The target was the SpoIIAA-like protein from Cytophagales.

Target sequence: MKKEFKRPNGKEIYVTITFEKANDLVYVDWNGFLTVDQVKAGSEELLKIIKEVKCNKVLVDNRKVSGPWQAANEWYQTDWNPRAAKEGLSDMAVIMSDNIFTQLSLQGFTKATKGAYTVAIFNSEPDARKWLKEQVAVAK

Starting binder sequence: VDNETLEKLDRFIIKMIKKGFSFKEIERILREIAKKNPELRSYIDIFLEVLKEYFKLKKENNN

Co-folded model of the target and the binder:
């Protein structure tokens, strides 16, 4: 399953969300300058997909991201993160951006997410994928 | 405002940081841009808030 979401003016894809069934993870590929509204909207679509496929692992790709979205972090902490954890999200790996503004936003996101689910930050895709594979689902 | 314009603004600010511009110098330049381009004002305000935090943290880490 692969879903693409366009910016409000309908021109560009700002996020693509793919369920990688063979890897048992949801891959989130963010693109370009992200506003707080786009981060929120894309995260709501991500939560719908997590709920639909019942996947506990997310790989977030920030390598093509720019802009300051840190104002979304309070919303993540108080609204999105509790809902995502309730739907079963347990492990999120983030491939970091080179962009200073996006790095600051991500630092705030990590703080805002403590206690909701595990977040780990990587500077390479292979390391992020290896870490996610090593996260073992709790036996029921 | 299109994504290309916002990406150009982001890169321009980062270039000023790398060239050693102070927060006040960057603020002055960005406020002139916002005056001439009112559609960018809200984005420039967001950048300035984040820049203020960035320079504050940079000063604290140098102590």
């Amino acid at each position: 399953m692969k879903k693409e979401f366009k910016r409000p003016n309908g021109k560009e894809i700002y996020v693509t969300i793919t369920f990688e069934k063979a890897n048992d993870l949801v891959y989130v590929d963010w693109n370009g300058f992200l506003t707080v509204d786009q981060v929120k909207a894309g995260s709501e679509e991500l939560l719908k997909i997590i709920k639909e496929v019942k996947c506990n692992k997310v790989l977030v790709d920030n390598r093509k991201v720019s802009g300051p979205w840190q104002a979304a972090n309070e919303w993540y902490q108080t609204d999105w993160n509790p809902r995502a954890a309730k739907e079963g999200l347990s492990d999120m790996a983030v491939i970091m951006s080179d962009n200073i503004f996006t790095q600051l936003s991500l630092q705030g996101f990590t703080k805002a997410t403590k206690g909701a689910y595990t977040v780990a930050i990587f500077n390479s895709e292979p390391d992020a994928r290896k870490w996610l594979k090593e996260q073992v689902a709790v036996a029921k | 405002v299109d994504n290309e314009t916002l990406e150009k603004l982001d890169r321009f600010i980062i270039k000023m940081i790398k060239k050693g511009f102070s927060f006040k110098e960057i603020e002055r330049i960005l406020r002139e841009i916002a005056k001439k381009n009112p559609e960018l004002r809200s984005y420039i305000d967001i950048f300035l808030e984040v820049l203020k935090e960035y320079f504050k943290l940079k000063k604290e880490n140098n102590n």

All structures and binding outcomes here were computer predictions, with nothing measured in an assay.

Round 1 introduced I13A/I14V, and predicted affinity decreased sharply. Both isoleucines lay on the binder's first helix, against the target's F101. Alanine and valine still reached that ring, so no contact disappeared outright, but the smaller side chains probably buried less of its hydrophobic surface. The starting design remained the baseline.

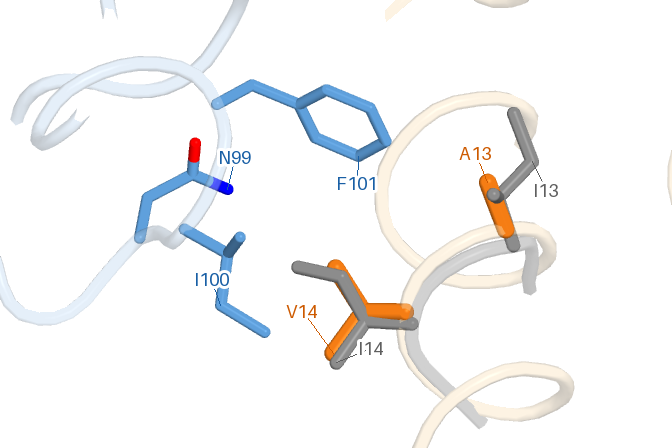
I13A and I14V beside target N99, I100 and F101, with old side chains in gray, new ones in orange and target residues in blue. Throughout, dashed lines are the polar contacts of just the one model drawn; the discussion ignores those that don't recur across predictions.

In round 2, N3W/Y54F was expected to reduce affinity. N3, early in helix 1, had rested against target R7 and hydrogen bonded to the backbone of target F33. Tryptophan kept the packing but lost the bond. On helix 3, F54 met target I100 and L104 just as tyrosine had. Elsewhere, binder E7 gained a hydrogen bond to target S66, while binder E4 came close to the similarly charged target E12. The missing backbone bond and that repulsion were plausible costs, and the pair was dropped.

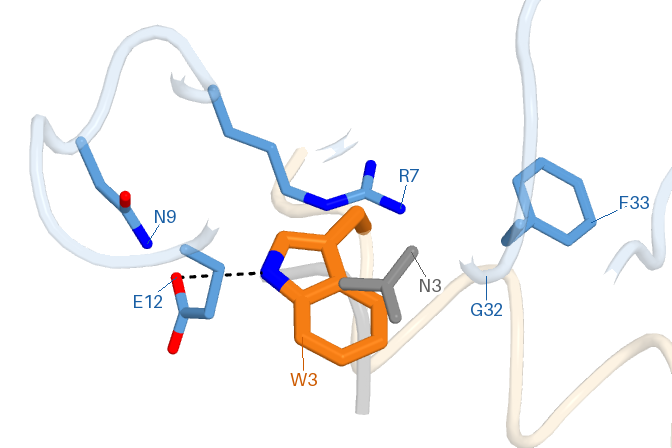
N3W shown with target R7, N9, E12, G32 and F33.

D10H/I13V, in round 3, gave a large predicted loss. The binder's D10 had occupied a busy spot on helix 1, touching target F33 and F101 while hydrogen bonding to target N99 and the backbone of G67. The mutant could not be placed reliably on the target, so its contacts were unknown. A bulky imidazole may have been a poor substitute for the compact carboxylate, although valine also trimmed a side chain that had lain against target F101.

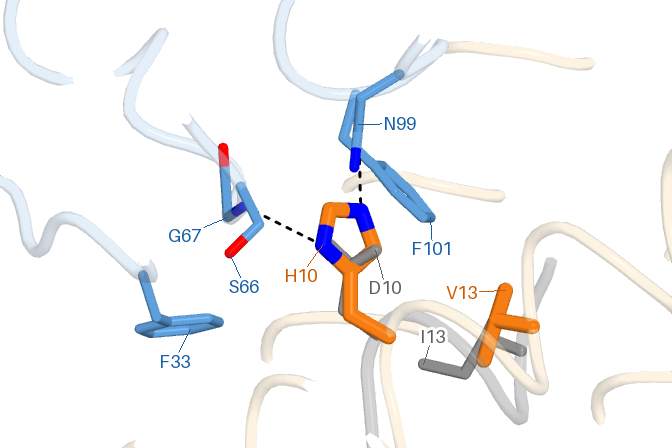
D10H and I13V near target F33, S66, G67, N99 and F101.

Round 4 tested D10Q/Y43F, which was expected to hurt binding severely. Glutamine lengthened the side chain at binder position 10 and removed its charge. Phenylalanine took the hydroxyl off Y43, a helix 3 residue that had only grazed target T35. No dependable binding arrangement emerged, which left the role of each mutation unresolved, and the baseline stayed the same.

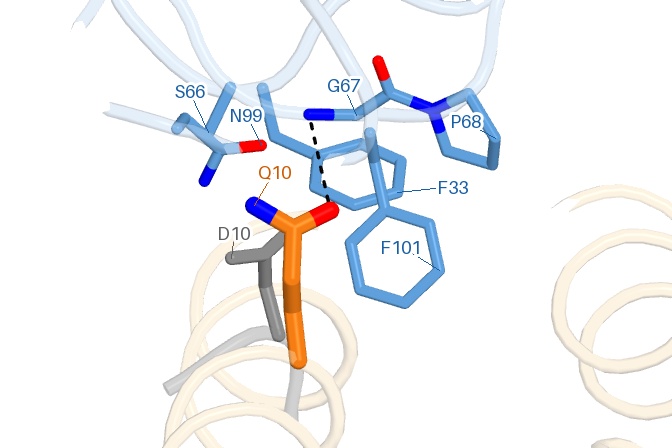
D10Q among target F33, S66, G67, P68, N99 and F101.

For round 5 the mutations were E7L/F47M, and predicted affinity fell steeply. On helix 1, E7 had formed a hydrogen bond with the backbone of target F33, which a leucine side chain could not do. On helix 3, F47 had lain against target F33, P68 and F101, and methionine replaced its flat ring with a flexible chain. Either change could have mattered, but the modelled complex was too uncertain to show how.

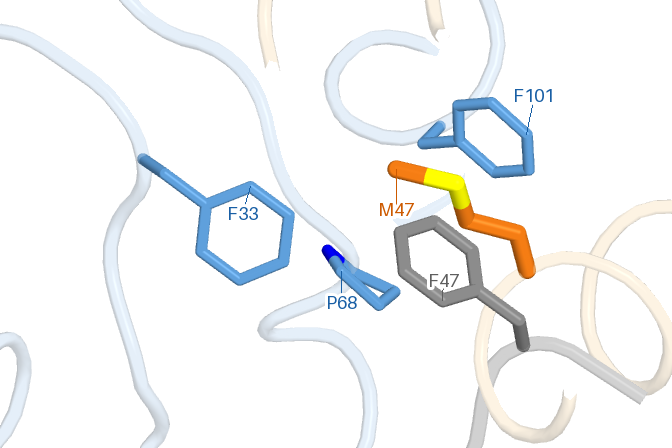
F47M with target F33, P68 and F101.

Round 6 brought D10L/V50L and a large predicted loss. Leucine was similar to aspartate in shape but had no side-chain atoms able to bond with target G67 or N99. V50, on helix 3, had fitted against target P68, F101 and L104, where an extra carbon might have caused crowding. Both explanations remained conjecture, since the binder had no trustworthy placement.

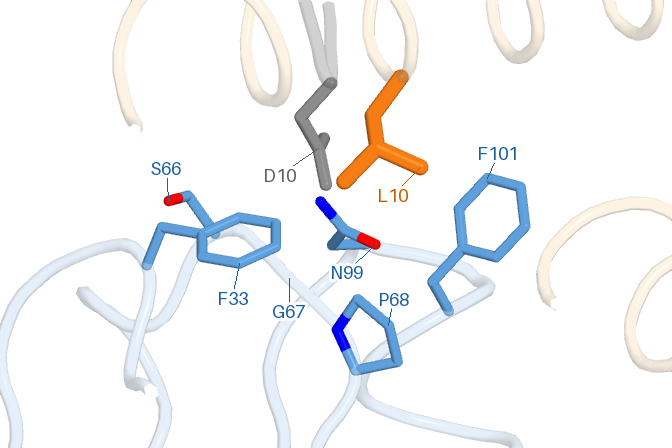
D10L alongside target F33, S66, G67, P68, N99 and F101.

The round 7 pair, D10S/Y43F, was far inferior by the score. Serine kept the hydrogen bond to target N99 and bonded to the backbone of target S66 instead of G67, but it no longer packed against target F33 or F101. Binder F43 now leaned on target F33, where tyrosine had merely brushed T35. The result suggested that hydrogen bonding alone was not enough at position 10, and that aspartate's size or charge also counted.

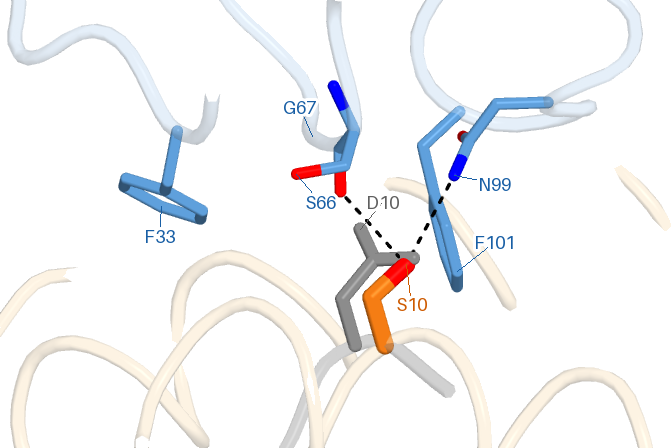
D10S beside target F33, S66, G67, N99 and F101.

In round 8, D10Q/I46M was expected to reduce affinity. Glutamine reproduced all of the aspartate's contacts and added a hydrogen bond to target S66. On helix 3, I46 had packed against target P68, whereas methionine made only glancing contact with P68 and V36. That looser fit or the lost charge at position 10 may have been responsible, as the extra bond brought no net benefit. The starting design was still the baseline.

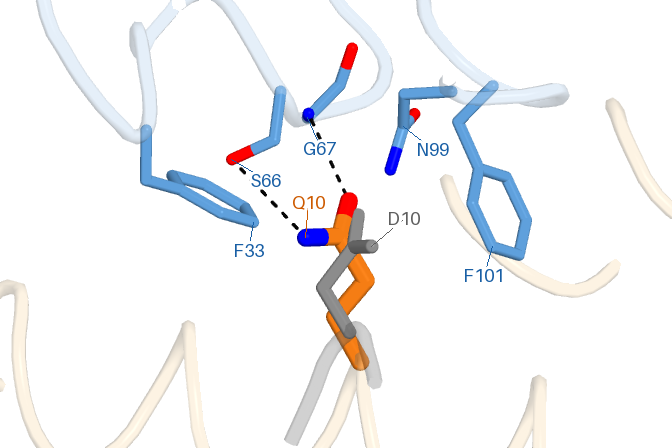
D10Q with target F33, S66, G67, N99 and F101.

Round 9 made I46Q/F47H, and predicted affinity increased. Q46 only skimmed target V36 and P68, giving up the isoleucine's firmer contact with the proline. H47 retained the packing against target F33, P68 and F101 with a smaller, more polar ring. Around them, binder I17 came to rest on target F101 and binder Y43 on target F33, while binder D10 lost touch with F101. The smaller ring may have let the helices settle more closely around the target's two phenylalanines, though neither mutation was tested alone. This design became the baseline.

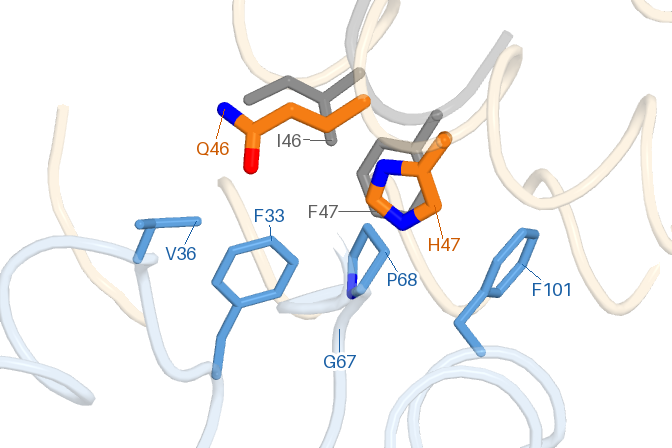
I46Q and F47H near target F33, V36, G67, P68 and F101.

Round 10 added N3H/Y43F, for a predicted gain. Histidine preserved the asparagine's packing on target R7 and its bond to the backbone of target F33. It also hydrogen bonded to R7 and packed against F33, as suited a ring with both polar atoms and a flat face. F43 touched target F33 and T35 as tyrosine had, and binder I17 extended its contact to target I100. The new contacts pointed toward H3, without isolating it. Y43F had earlier accompanied large losses, but on a different baseline and with D10 replaced. Both mutations were carried forward.

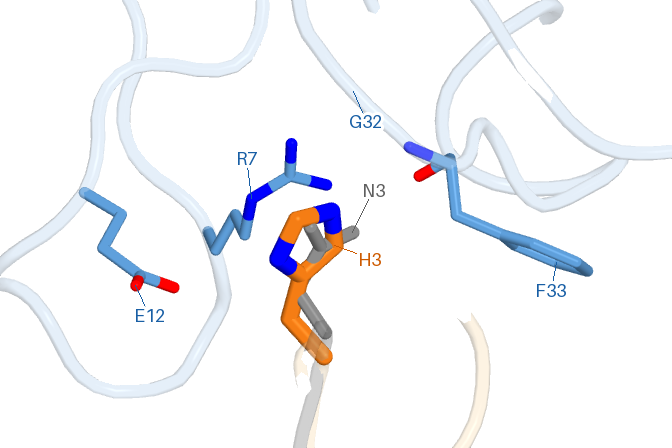
N3H with target R7, E12, G32 and F33.

With H47N/L57F in round 11, predicted affinity decreased greatly. Asparagine kept polar character at binder position 47 but removed the ring that had contacted target F33, P68 and F101. L57, farther along helix 3, had been only in faint contact with target L104 and Q107. The mutant's position on the target was unresolved, so the missing ring was a likely cause, but added bulk at 57 could not be excluded.

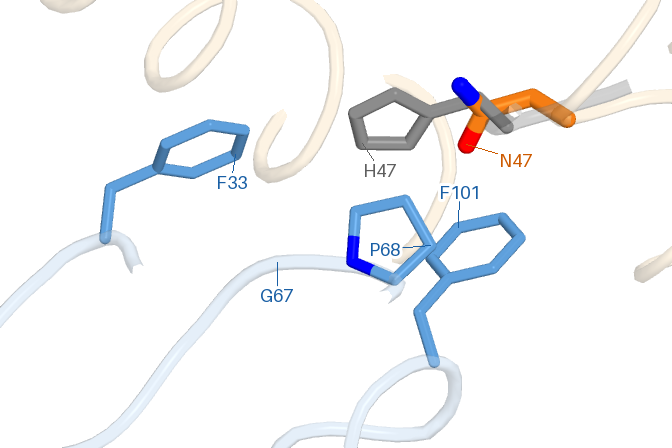
H47N among target F33, G67, P68 and F101.

Round 12 tried H3E/I13F, which was inferior by the score. Glutamate formed a salt bridge with target R7 and kept the bond to the backbone of target F33. However, it lost the histidine's packing on F33 and put a negative charge near target E12. Binder F13 contacted target F101, as isoleucine had. With opposite charges side by side on this part of the target, repulsion may have offset the salt bridge. The round 10 design remained the baseline.

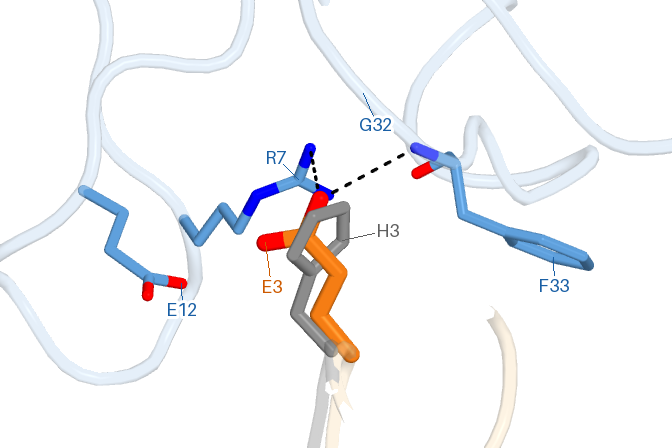
H3E beside target R7, E12, G32 and F33.

E7D/H47F, in round 13, was expected to hurt binding. In the baseline, binder E7 packed on target F33 and hydrogen bonded to target S66, and the shorter aspartate kept only the bond. The restored F47 touched the same target residues as histidine, and binder D10 regained contact with target F101. Meanwhile, binder H3 lost both its packing and its backbone bond with target F33, and binder I17 left target I100. This partly reversed the changes of rounds 9 and 10, consistent with a better fit for histidine at 47, though E7D could also have explained the loss.

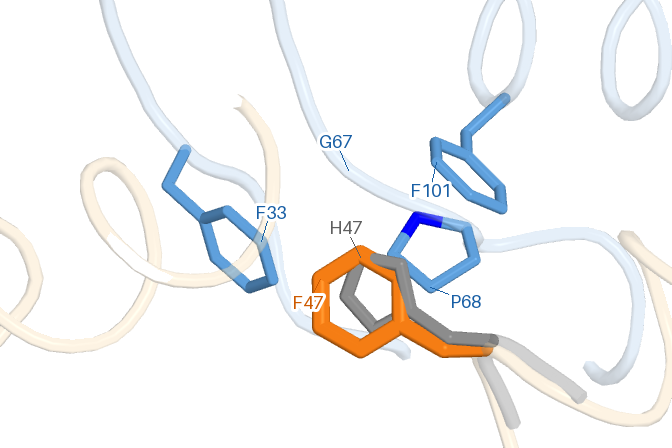
H47F with target F33, G67, P68 and F101.

Round 14 combined L6H/E7L on helix 1 and produced a large predicted loss. H6 still lay against target F33, as leucine had, but L7 made no consistent contact with the target. The binder shifted, bringing its D10 onto target F101, I14 onto target I100 and Q46 onto target F33. In the process, binder H3 lost its contacts with target R7 and its bond to the F33 backbone. The polar contacts of E7 and H3 had probably helped hold this end of the helix in place.

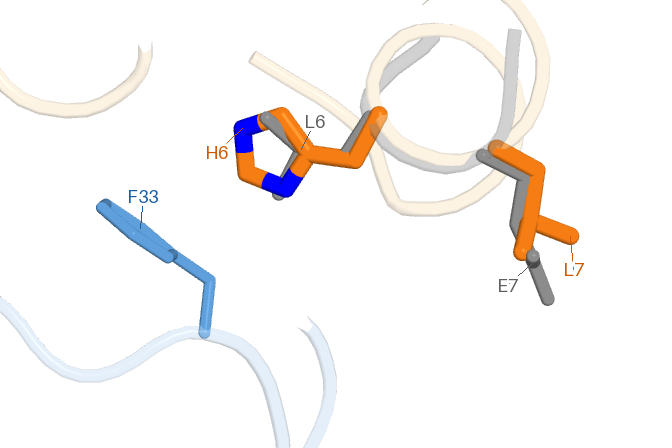
L6H and E7L near target F33, with the old binder laid onto the new pose.

In round 15, I17L/Y54L left predicted affinity essentially unchanged. On helix 1, L17 stayed against target F101, and on helix 3, L54 stayed against target L104. Both lost the contact with target I100 that the original side chains had made. This suggested that packing on I100 contributed little, or that the leucines compensated in ways the contacts did not reveal. The baseline was kept.

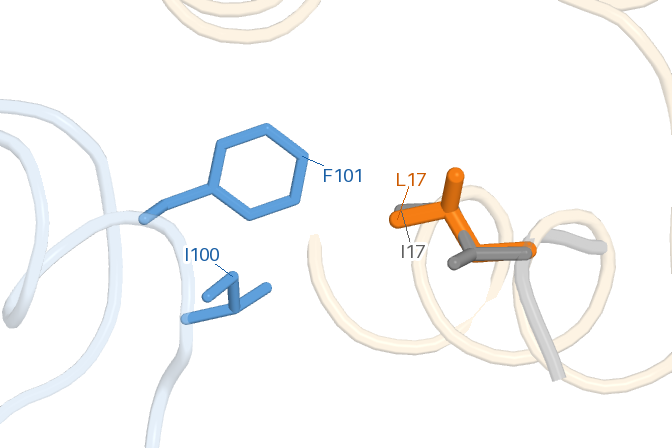
I17L beside target I100 and F101.

Round 16 introduced F43A/H47I, which was expected to reduce affinity drastically. Alanine removed the ring that had covered target F33 and T35, and isoleucine put a branched side chain where histidine had met target F33, P68 and F101. No convincing complex was predicted. Helix 3 had lost both rings facing target F33, a plausible explanation, although their separate effects were unknown.

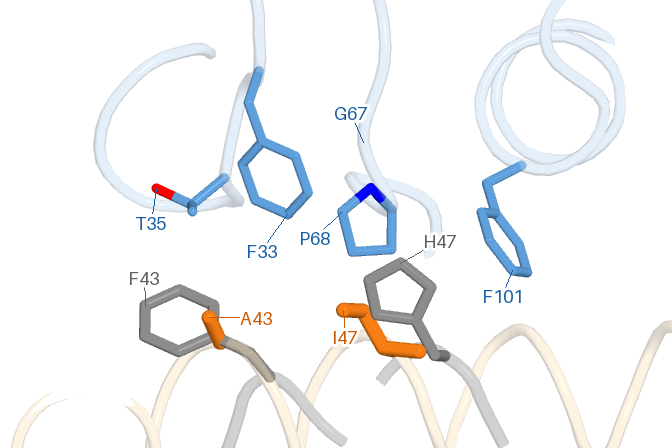
F43A and H47I with target F33, T35, G67, P68 and F101.

The best design overall came from round 10 and carried N3H/Y43F/I46Q/F47H. It had a confidently modelled interface and a large predicted gain over the start.

Final binder sequence: VDHETLEKLDRFIIKMIKKGFSFKEIERILREIAKKNPELRSFIDQHLEVLKEYFKLKKENNN

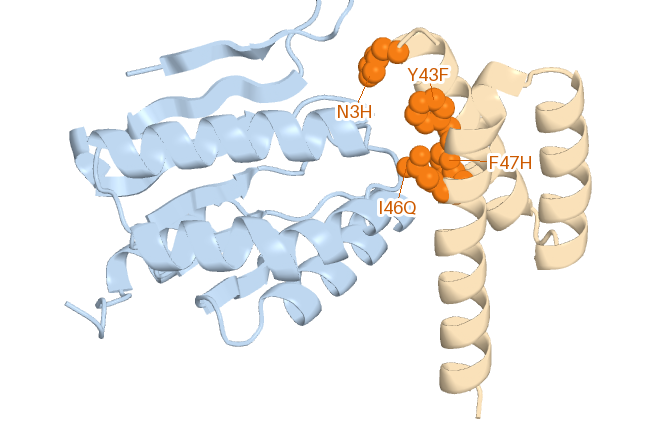
The final complex, with the target in pale blue, the binder in pale orange and the side chains that differ from the start as orange spheres.

The predictions favored a binder that enclosed the target's F33 and F101 between helices 1 and 3. Binder L6 and F43 covered F33, while binder I13, I14, I17, V50 and L51 surrounded F101, and shrinking 13 and 14 together was costly. Position 47 contacted both rings and target P68. It did best as histidine, and every variant without an aromatic ring there fared much worse. Binder positions 17 and 54 tolerated leucine, and 46 did not need to be hydrophobic.

Along the target's loops, the predictions favored specific polar side chains: histidine at binder position 3 for target R7 and the F33 backbone, glutamate at 7 for target S66 and F33, and aspartate at 10 for target N99 and the G67 backbone. Because mutations came in pairs, these preferences were inferences. The changes to avoid, by the same predictions, were replacing D10, putting leucine at binder position 7, stripping the rings from helix 3 opposite target F33, and bringing negative charge close to target E12.